The target was a UDP-glucuronosyltransferase from the root-knot nematode Meloidogyne enterolobii, or possibly one domain of it. Its site was a helical surface mixing hydrophobic, polar and charged side chains, and the design was a 74-residue minibinder that laid two helices against it.

Target sequence: MINIEGMGHYNLEKMLDIFTNYRHCFFKVTLGENHNLKRYYRKTNISFKGFVNQQKILAKGNTKLFISHCGINSLTESIYAGVPLICIPDGGDQFYLSSLIEHLNIGIFVLSNQNFSEQFGNALENIIGESNINQNIYHEAVNNLRTEILEDFHDNNNPWIKDIFLQKIEEIIGE

Starting binder: MEELSDEEEEEEIEYLEFELKLLVYFLKKIIKKASNGEPSSEDIFLAFFLLRRMRKVFIDIERREERLRRRRRR

Predicted structure:
Amino acid sequence: MINIEGMGHYNLEKMLDIFTNYRHCFFKVTLGENHNLKRYYRKTNISFKGFVNQQKILAKGNTKLFISHCGINSLTESIYAGVPLICIPDGGDQFYLSSLIEHLNIGIFVLSNQNFSEQFGNALENIIGESNINQNIYHEAVNNLRTEILEDFHDNNNPWIKDIFLQKIEEIIGE
Amino acid sequence: MEELSDEEEEEEIEYLEFELKLLVYFLKKIIKKASNGEPSSEDIFLAFFLLRRMRKVFIDIERREERLRRRRRR
């Protein structure tokens, strides 16, 4: 399953056209109403949903990829669930976070420009293509990162997150 | 609009605690990078962004924990 957070109309149609070629994959598209997408409602590998609980959808364990504008919420949801990203930033912090995600090898950064269809198609193939090596690399990296984050906070005798948080900040400042 | 059950609030707190861990983890990575070389303007921007987000997440956790404590006292 591939979960898509709402995207601009132009880029979404290009994405949907590419998705029709991945008949072995199921794409869940979460966005508000968009009447221009009616021609895709009959496609058996694409489902359109309204607002959903992203944490629960990603946690189902069968999600292979999360496609998003990649703000901090998407980054958190992705790493929490162990699901790699394709990032299509639209503004604000999203550009910086998309670069970080690509640097950490937990996803691929794709610009919304005239080369979008080729770049997005390449990114999609790299993560969910029939070559398991690319899928394994990104999925492995995001799950390793999740583990590193949890182990960095592992096993203090103090169970309160605020005390652990203050300890970690003091360690950072003292360095 | 509807109040979350105690169990649902605990789930939200758990998720927010993970986010706090994630934010601290990345801040540590940025500071370590800065110690080993020249930090970019993007690194500095991201560090300030992470700090602002940490504050919001920490306040949200505190607010939700206080709500649970008040419910348990009744």

The structures and all effects on binding were computed, so they are plausible estimates and not measurements. Each round made two swaps in the best binder so far, called the parent. Swapped residues always belong to the binder, and the residues they touch belong to the target.

The first round changed Leu22 to Phe and Ile31 to Val, both in the first helix. Leu22 had rested on Ile79 and Ile149, and Ile31 on Ile172. When these swaps entered the parent, predicted binding declined, and they were dropped. Phe22 additionally reached Ile72 and Thr76, while Val31 kept its partner. The ring may have crowded a space suited to leucine, though the shorter valine could also have contributed.

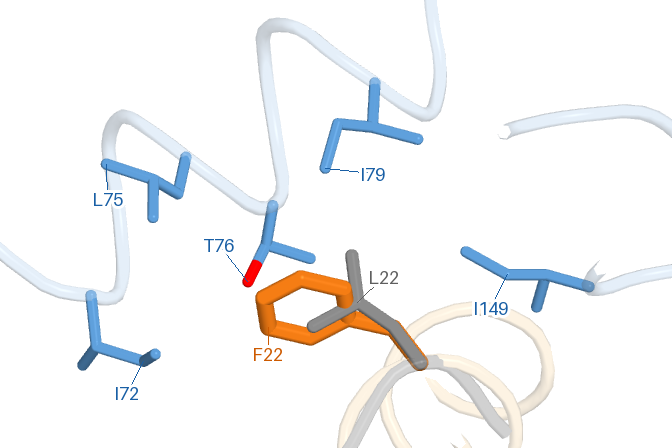
Leu22 to Phe near target Ile72, Thr76, Ile79 and Ile149, with the old side chain gray, the new one orange and target residues blue. Throughout, dashed lines are the polar contacts of just the one model drawn; some don't hold up in repeat predictions, and the text doesn't count them.

Round two changed Tyr15 to His and Glu19 to Asp. Tyr15 had lain against Gln55, Thr76 and Tyr80 and hydrogen-bonded to the backbone of Glu77; Glu19 had touched Thr76. With these in place, predicted binding fell sharply. The variant could not be placed reliably on the target. Shortening both side chains probably undid an anchor, although their separate shares were unknown.

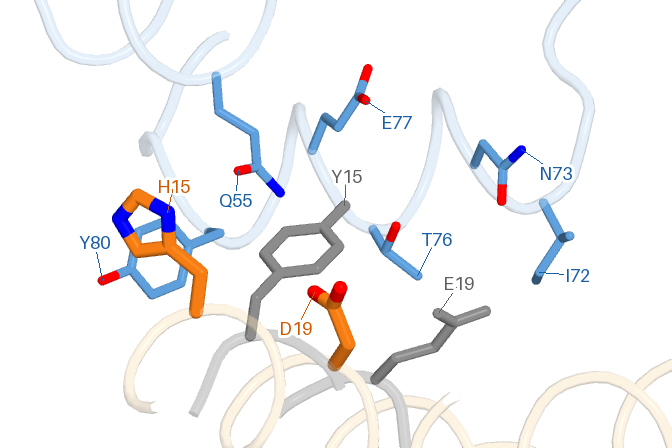
Tyr15 to His and Glu19 to Asp, with target Gln55, Thr76, Glu77 and Tyr80.

Round three changed Lys28 to Met and, in the second helix, Phe45 to Arg. Lys28 had formed a salt bridge with Asp152 and touched Ile172, but sat near the like-charged Lys168. Phe45 had leaned on Tyr96. The prediction was improved binding, and this variant became the parent. Met28 only grazed Lys168, and Arg45 brushed Gly92 and Asp93. Relief of charge repulsion, or a positive charge near Asp93, might have explained the gain.

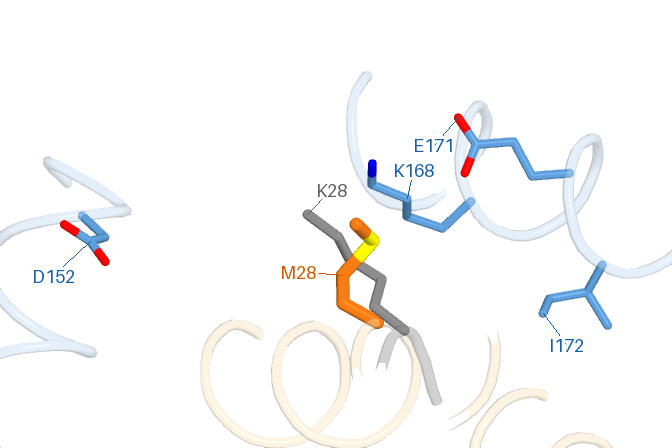
Lys28 to Met, with target Asp152, Lys168 and Ile172.

Next came Tyr25 to Arg and Glu42 to Ala. Tyr25 had contacted Leu145 and Ile149, and Glu42 had touched Tyr96. Variant and parent were predicted to bind about equally, so the parent stayed. Arg25 kept the hydrophobic contacts and added salt bridges to Glu148 and Asp152, while Ala42 still met Tyr96. Exposed salt bridges often barely repay the cost of shedding water, which may have applied here.

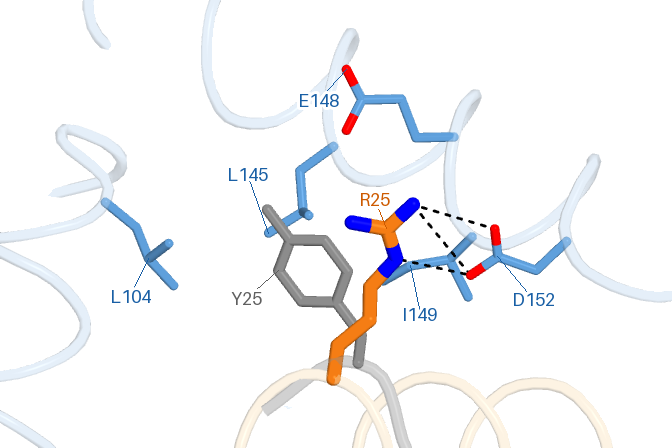
Tyr25 to Arg, with target Leu145, Glu148, Ile149 and Asp152.

Round five changed Glu42, beside Tyr96, to Asp, and Leu51, which lay against Ile169 and Ile172, to Tyr. When both were introduced, predicted binding held steady, and neither was kept. Asp42 still touched Tyr96, but Tyr51 found no lasting partner, suggesting that the leucine's contacts had been dispensable.

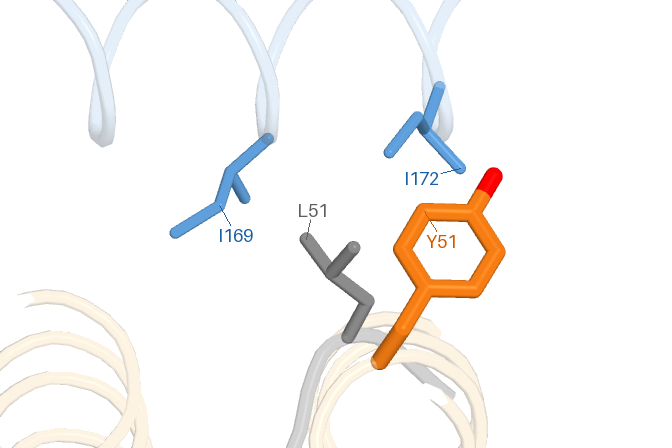
Leu51 to Tyr, with target Ile169 and Ile172.

Round six changed Lys21 to Ile and Glu42 to Val. Lys21 had stretched along Ile149 and Phe153, with Glu42 again at Tyr96. With this pair, predicted binding fell steeply. Ile21 kept its partners and added Ile161, and Val42 still touched Tyr96, although the binder's Phe18 lost Ile149 and its Phe26 lost Ile72. Both new side chains branch close to the backbone, which may have disturbed the helices' fit, but the contacts did not clearly explain so large a drop.

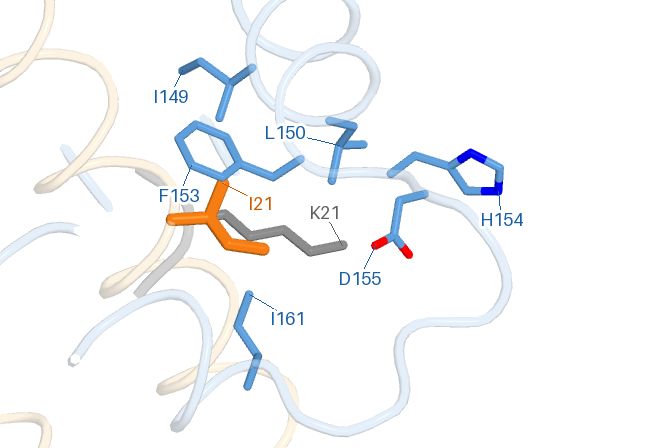
Lys21 to Ile, with target Ile149, Phe153 and Ile161.

Round seven changed Lys29 to Arg and Leu46 to Phe. Lys29 had made no consistent contact, while Leu46 had sat on Tyr96 and Leu97. The computed result was improved binding, and both swaps passed into the new parent. Arg29 skimmed Leu100, His103 and Leu104, and Phe46 kept the leucine's partners while reaching Asp93. The broader ring plausibly covered this patch better, though the round could not separate the two swaps.

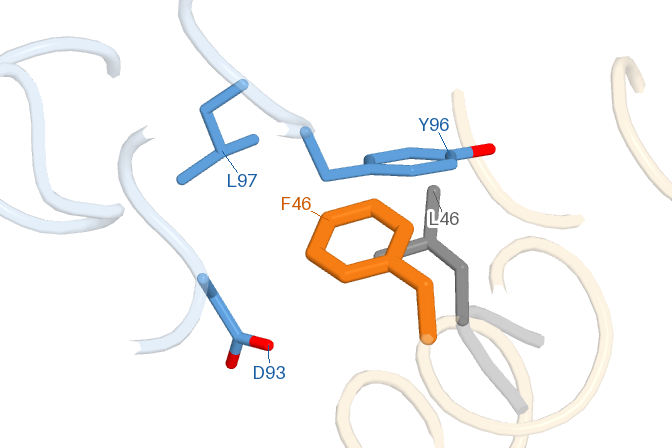
Leu46 to Phe, with target Asp93, Tyr96 and Leu97.

Round eight changed Asp43 to Ser and returned Phe46 to Leu. Asp43 had hydrogen-bonded to Tyr96, and Phe46 had covered Asp93, Tyr96 and Leu97. Against the parent, the variant was expected to bind more weakly, and it was set aside. Ser43 touched Tyr96 without the hydrogen bond, and Leu46 retained only Tyr96. Both swaps thus seemed to loosen the hold around the same target ring.

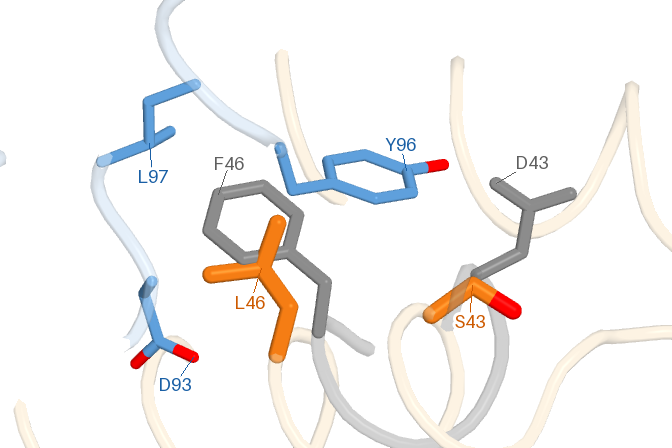
Phe46 to Leu and Asp43 to Ser, with target Asp93, Tyr96 and Leu97.

Round nine paired Asn36 to Gly with Glu42 to Ala. Asn36, in the first helix, had no regular target partner, and Glu42 bordered Tyr96. When these entered the parent, predicted binding held steady, and the parent remained. Gly36 stayed clear of the target and Ala42 preserved the contact, so the acid at position 42 again appeared unnecessary.

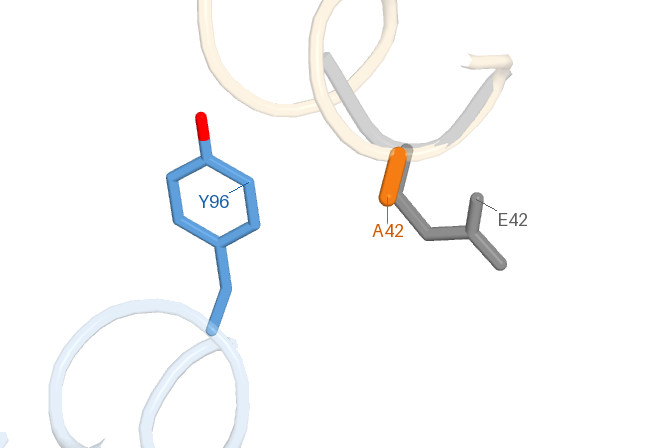
Glu42 to Ala, with target Tyr96.

Round ten changed Phe26 to Ile and Asp43 to Met. Phe26 had spanned Ile72, Leu75 and Leu100, and Asp43 had held its hydrogen bond to Tyr96. With these swaps, predicted binding fell. Ile26 reached only Leu100, and Met43 made no stable contact. Thinner hydrophobic packing, the missing hydrogen bond, or both could have been responsible.

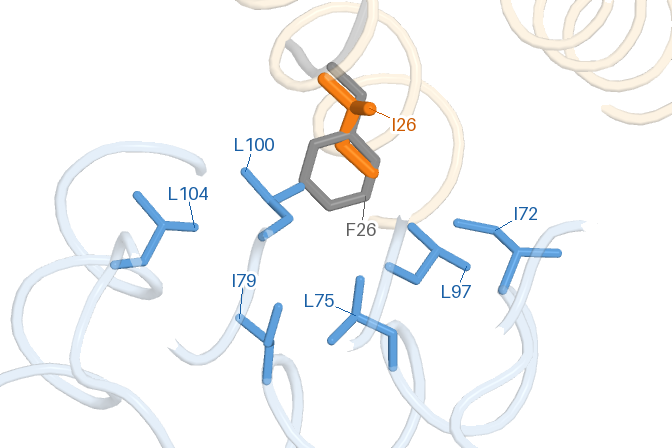
Phe26 to Ile, with target Ile72, Leu75 and Leu100.

Round eleven changed Leu22 to Tyr and Ile30 to Lys. Leu22 had nestled among Thr76, Ile79 and Ile149, while Ile30 had just brushed Tyr96. The prediction was severely impaired binding. Tyr22 added Ile72 and Leu75, and Lys30 hydrogen-bonded to Tyr96, but the binder's Leu23 and Phe26 lost Ile72 and its Phe18 lost Ile149. As with phenylalanine earlier, a ring at 22 may have been too bulky, here displacing its neighbours; the new lysine could have shared the blame.

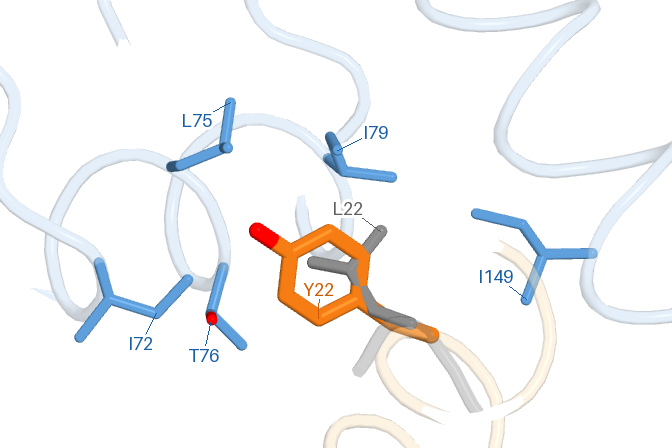
Leu22 to Tyr, with target Ile72, Leu75, Thr76, Ile79 and Ile149.

Round twelve changed Glu12, which grazed Gln55, to Phe, and Phe26, on Ile72, Leu75 and Leu100, to Leu. Variant and parent came out alike in predicted binding, so nothing was carried forward. Phe12 also merely grazed Gln55, and Leu26 kept a light touch on the ring's former partners. Position 26 apparently did not require an aromatic residue, so round ten's loss may have reflected isoleucine's shape or the swap at 43.

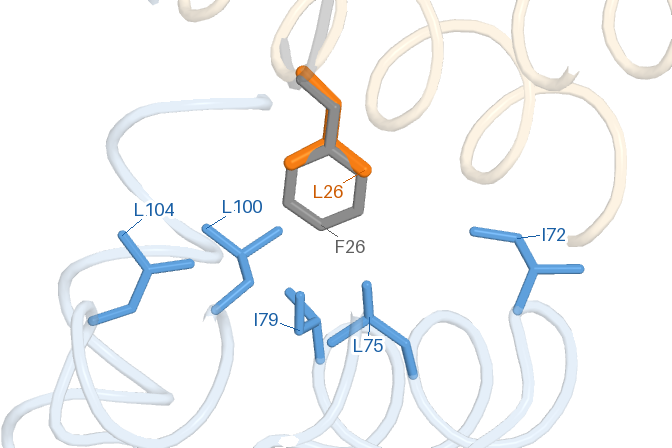
Phe26 to Leu, with target Ile72, Leu75 and Leu100.

Round thirteen changed Lys21 to Asn and, in the second helix, Glu65 to Lys. Lys21 had lain along Ile149 and Phe153, and Glu65 had no settled contact. When both were introduced, predicted binding was essentially unchanged, and the parent stood. Asn21 traded that packing for a hydrogen bond to Lys162, perhaps an even exchange, while Lys65 remained unengaged.

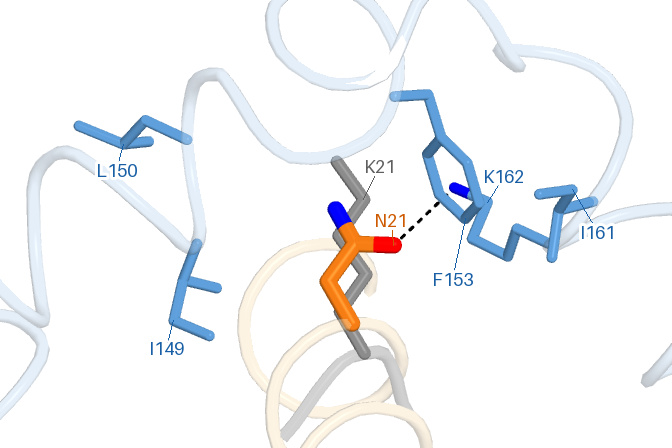
Lys21 to Asn, with target Ile149, Phe153 and Lys162.

Round fourteen changed Phe46 to Leu and Phe58 to Tyr. Phe46 had covered Asp93, Tyr96 and Leu97, and Phe58 had rested on Lys162 and Phe165. With this pair, predicted binding fell. Leu46 scarcely reached Tyr96, and Tyr58 lost steady contact, possibly because its hydroxyl preferred water. Leucine at 46 had now accompanied two declines, which supported phenylalanine there without isolating its effect.

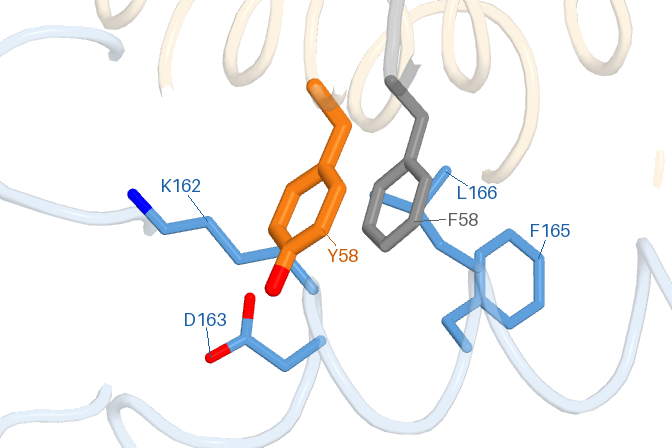
Phe58 to Tyr, with target Lys162 and Phe165.

Round fifteen changed Lys21, on Ile149 and Phe153, to Tyr, and Ile30, at the fringe of Tyr96, to Leu. The modelled result was unaltered binding, and the parent was retained. Tyr21 lay against Phe153 and hydrogen-bonded to its backbone, while Leu30 stayed marginal. Position 21 therefore seemed to need neither a positive charge nor a small side chain.

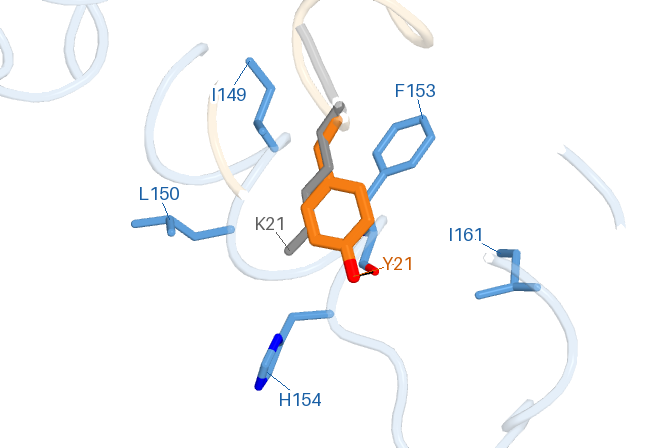
Lys21 to Tyr, with target Ile149 and Phe153.

Round sixteen changed Glu14 to Asp and Arg53 to Ile. Glu14 had skimmed Tyr80, while Arg53 had touched Ile72 and hydrogen-bonded to Asn73. The variant was predicted to bind about as well as the parent, which stayed. Neither new residue held on to the target, suggesting that even the arginine's hydrogen bond had contributed little.

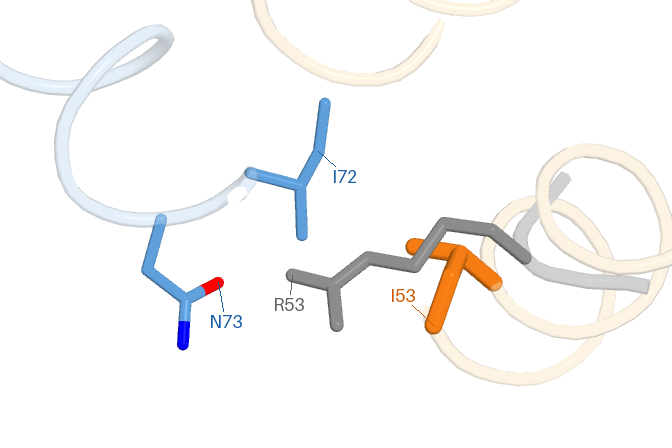
Arg53 to Ile, with target Ile72 and Asn73.

Round seventeen changed Leu22 to Asn and Met28 to Asn. Leu22 had contacted Thr76, Ile79 and Ile149, whereas Met28 by now had no regular partner. When these entered the parent, predicted binding held steady, and they were not adopted. Asn22 lightly touched the same pocket, and Asn28 hydrogen-bonded to Lys168. Unless that bond masked a loss, size appeared to matter more than hydrophobicity at 22.

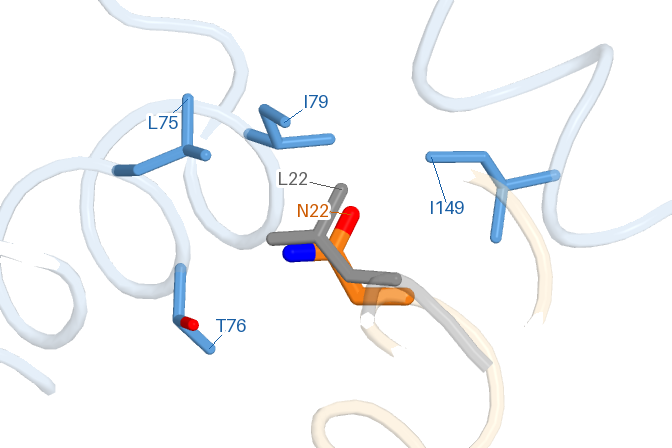
Leu22 to Asn, with target Leu75, Thr76, Ile79 and Ile149.

The best design was the parent from round seven, carrying Lys28 to Met, Lys29 to Arg, Phe45 to Arg and Leu46 to Phe. It had a confidently modelled interface and was predicted to bind far better than the start.

Final binder: MEELSDEEEEEEIEYLEFELKLLVYFLMRIIKKASNGEPSSEDIRFAFFLLRRMRKVFIDIERREERLRRRRRR

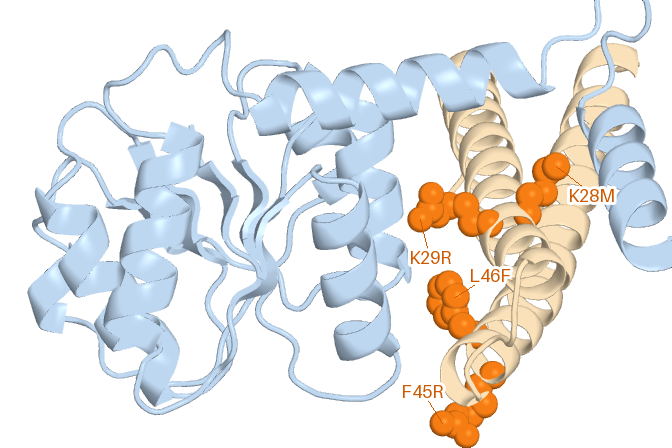
The final complex, with the target pale blue, the binder pale orange and side chains that differ from the start as orange spheres.

Since swaps always came in pairs, the lessons for single positions remained inferences. On the binder's first helix, the predictions favored keeping Tyr15 and Glu19 together near target Thr76, Glu77 and Tyr80. They favored a leucine-sized residue at 22, between target Ile79 and Ile149, and Phe or Leu at 26, facing target Ile72, Leu75 and Leu100. Binder Phe18 and Val24 supplied further hydrophobic packing but were never varied. A neutral residue at 28, near target Lys168, was part of the preferred design, as were arginines at 29 and 45.

On the second helix, the predictions favored Asp43 for its hydrogen bond to target Tyr96, Phe46 across target Asp93, Tyr96 and Leu97, and, more tentatively, Phe58 against target Phe165. Binder positions 25, 51 and 53 tolerated the substitutions tried. The changes to avoid were rings at 22, shortening 15 and 19 together, combining Ile21 with Val42, and trimming the side chains at 43 and 46. Added contacts or salt bridges alone did not reliably improve predicted binding.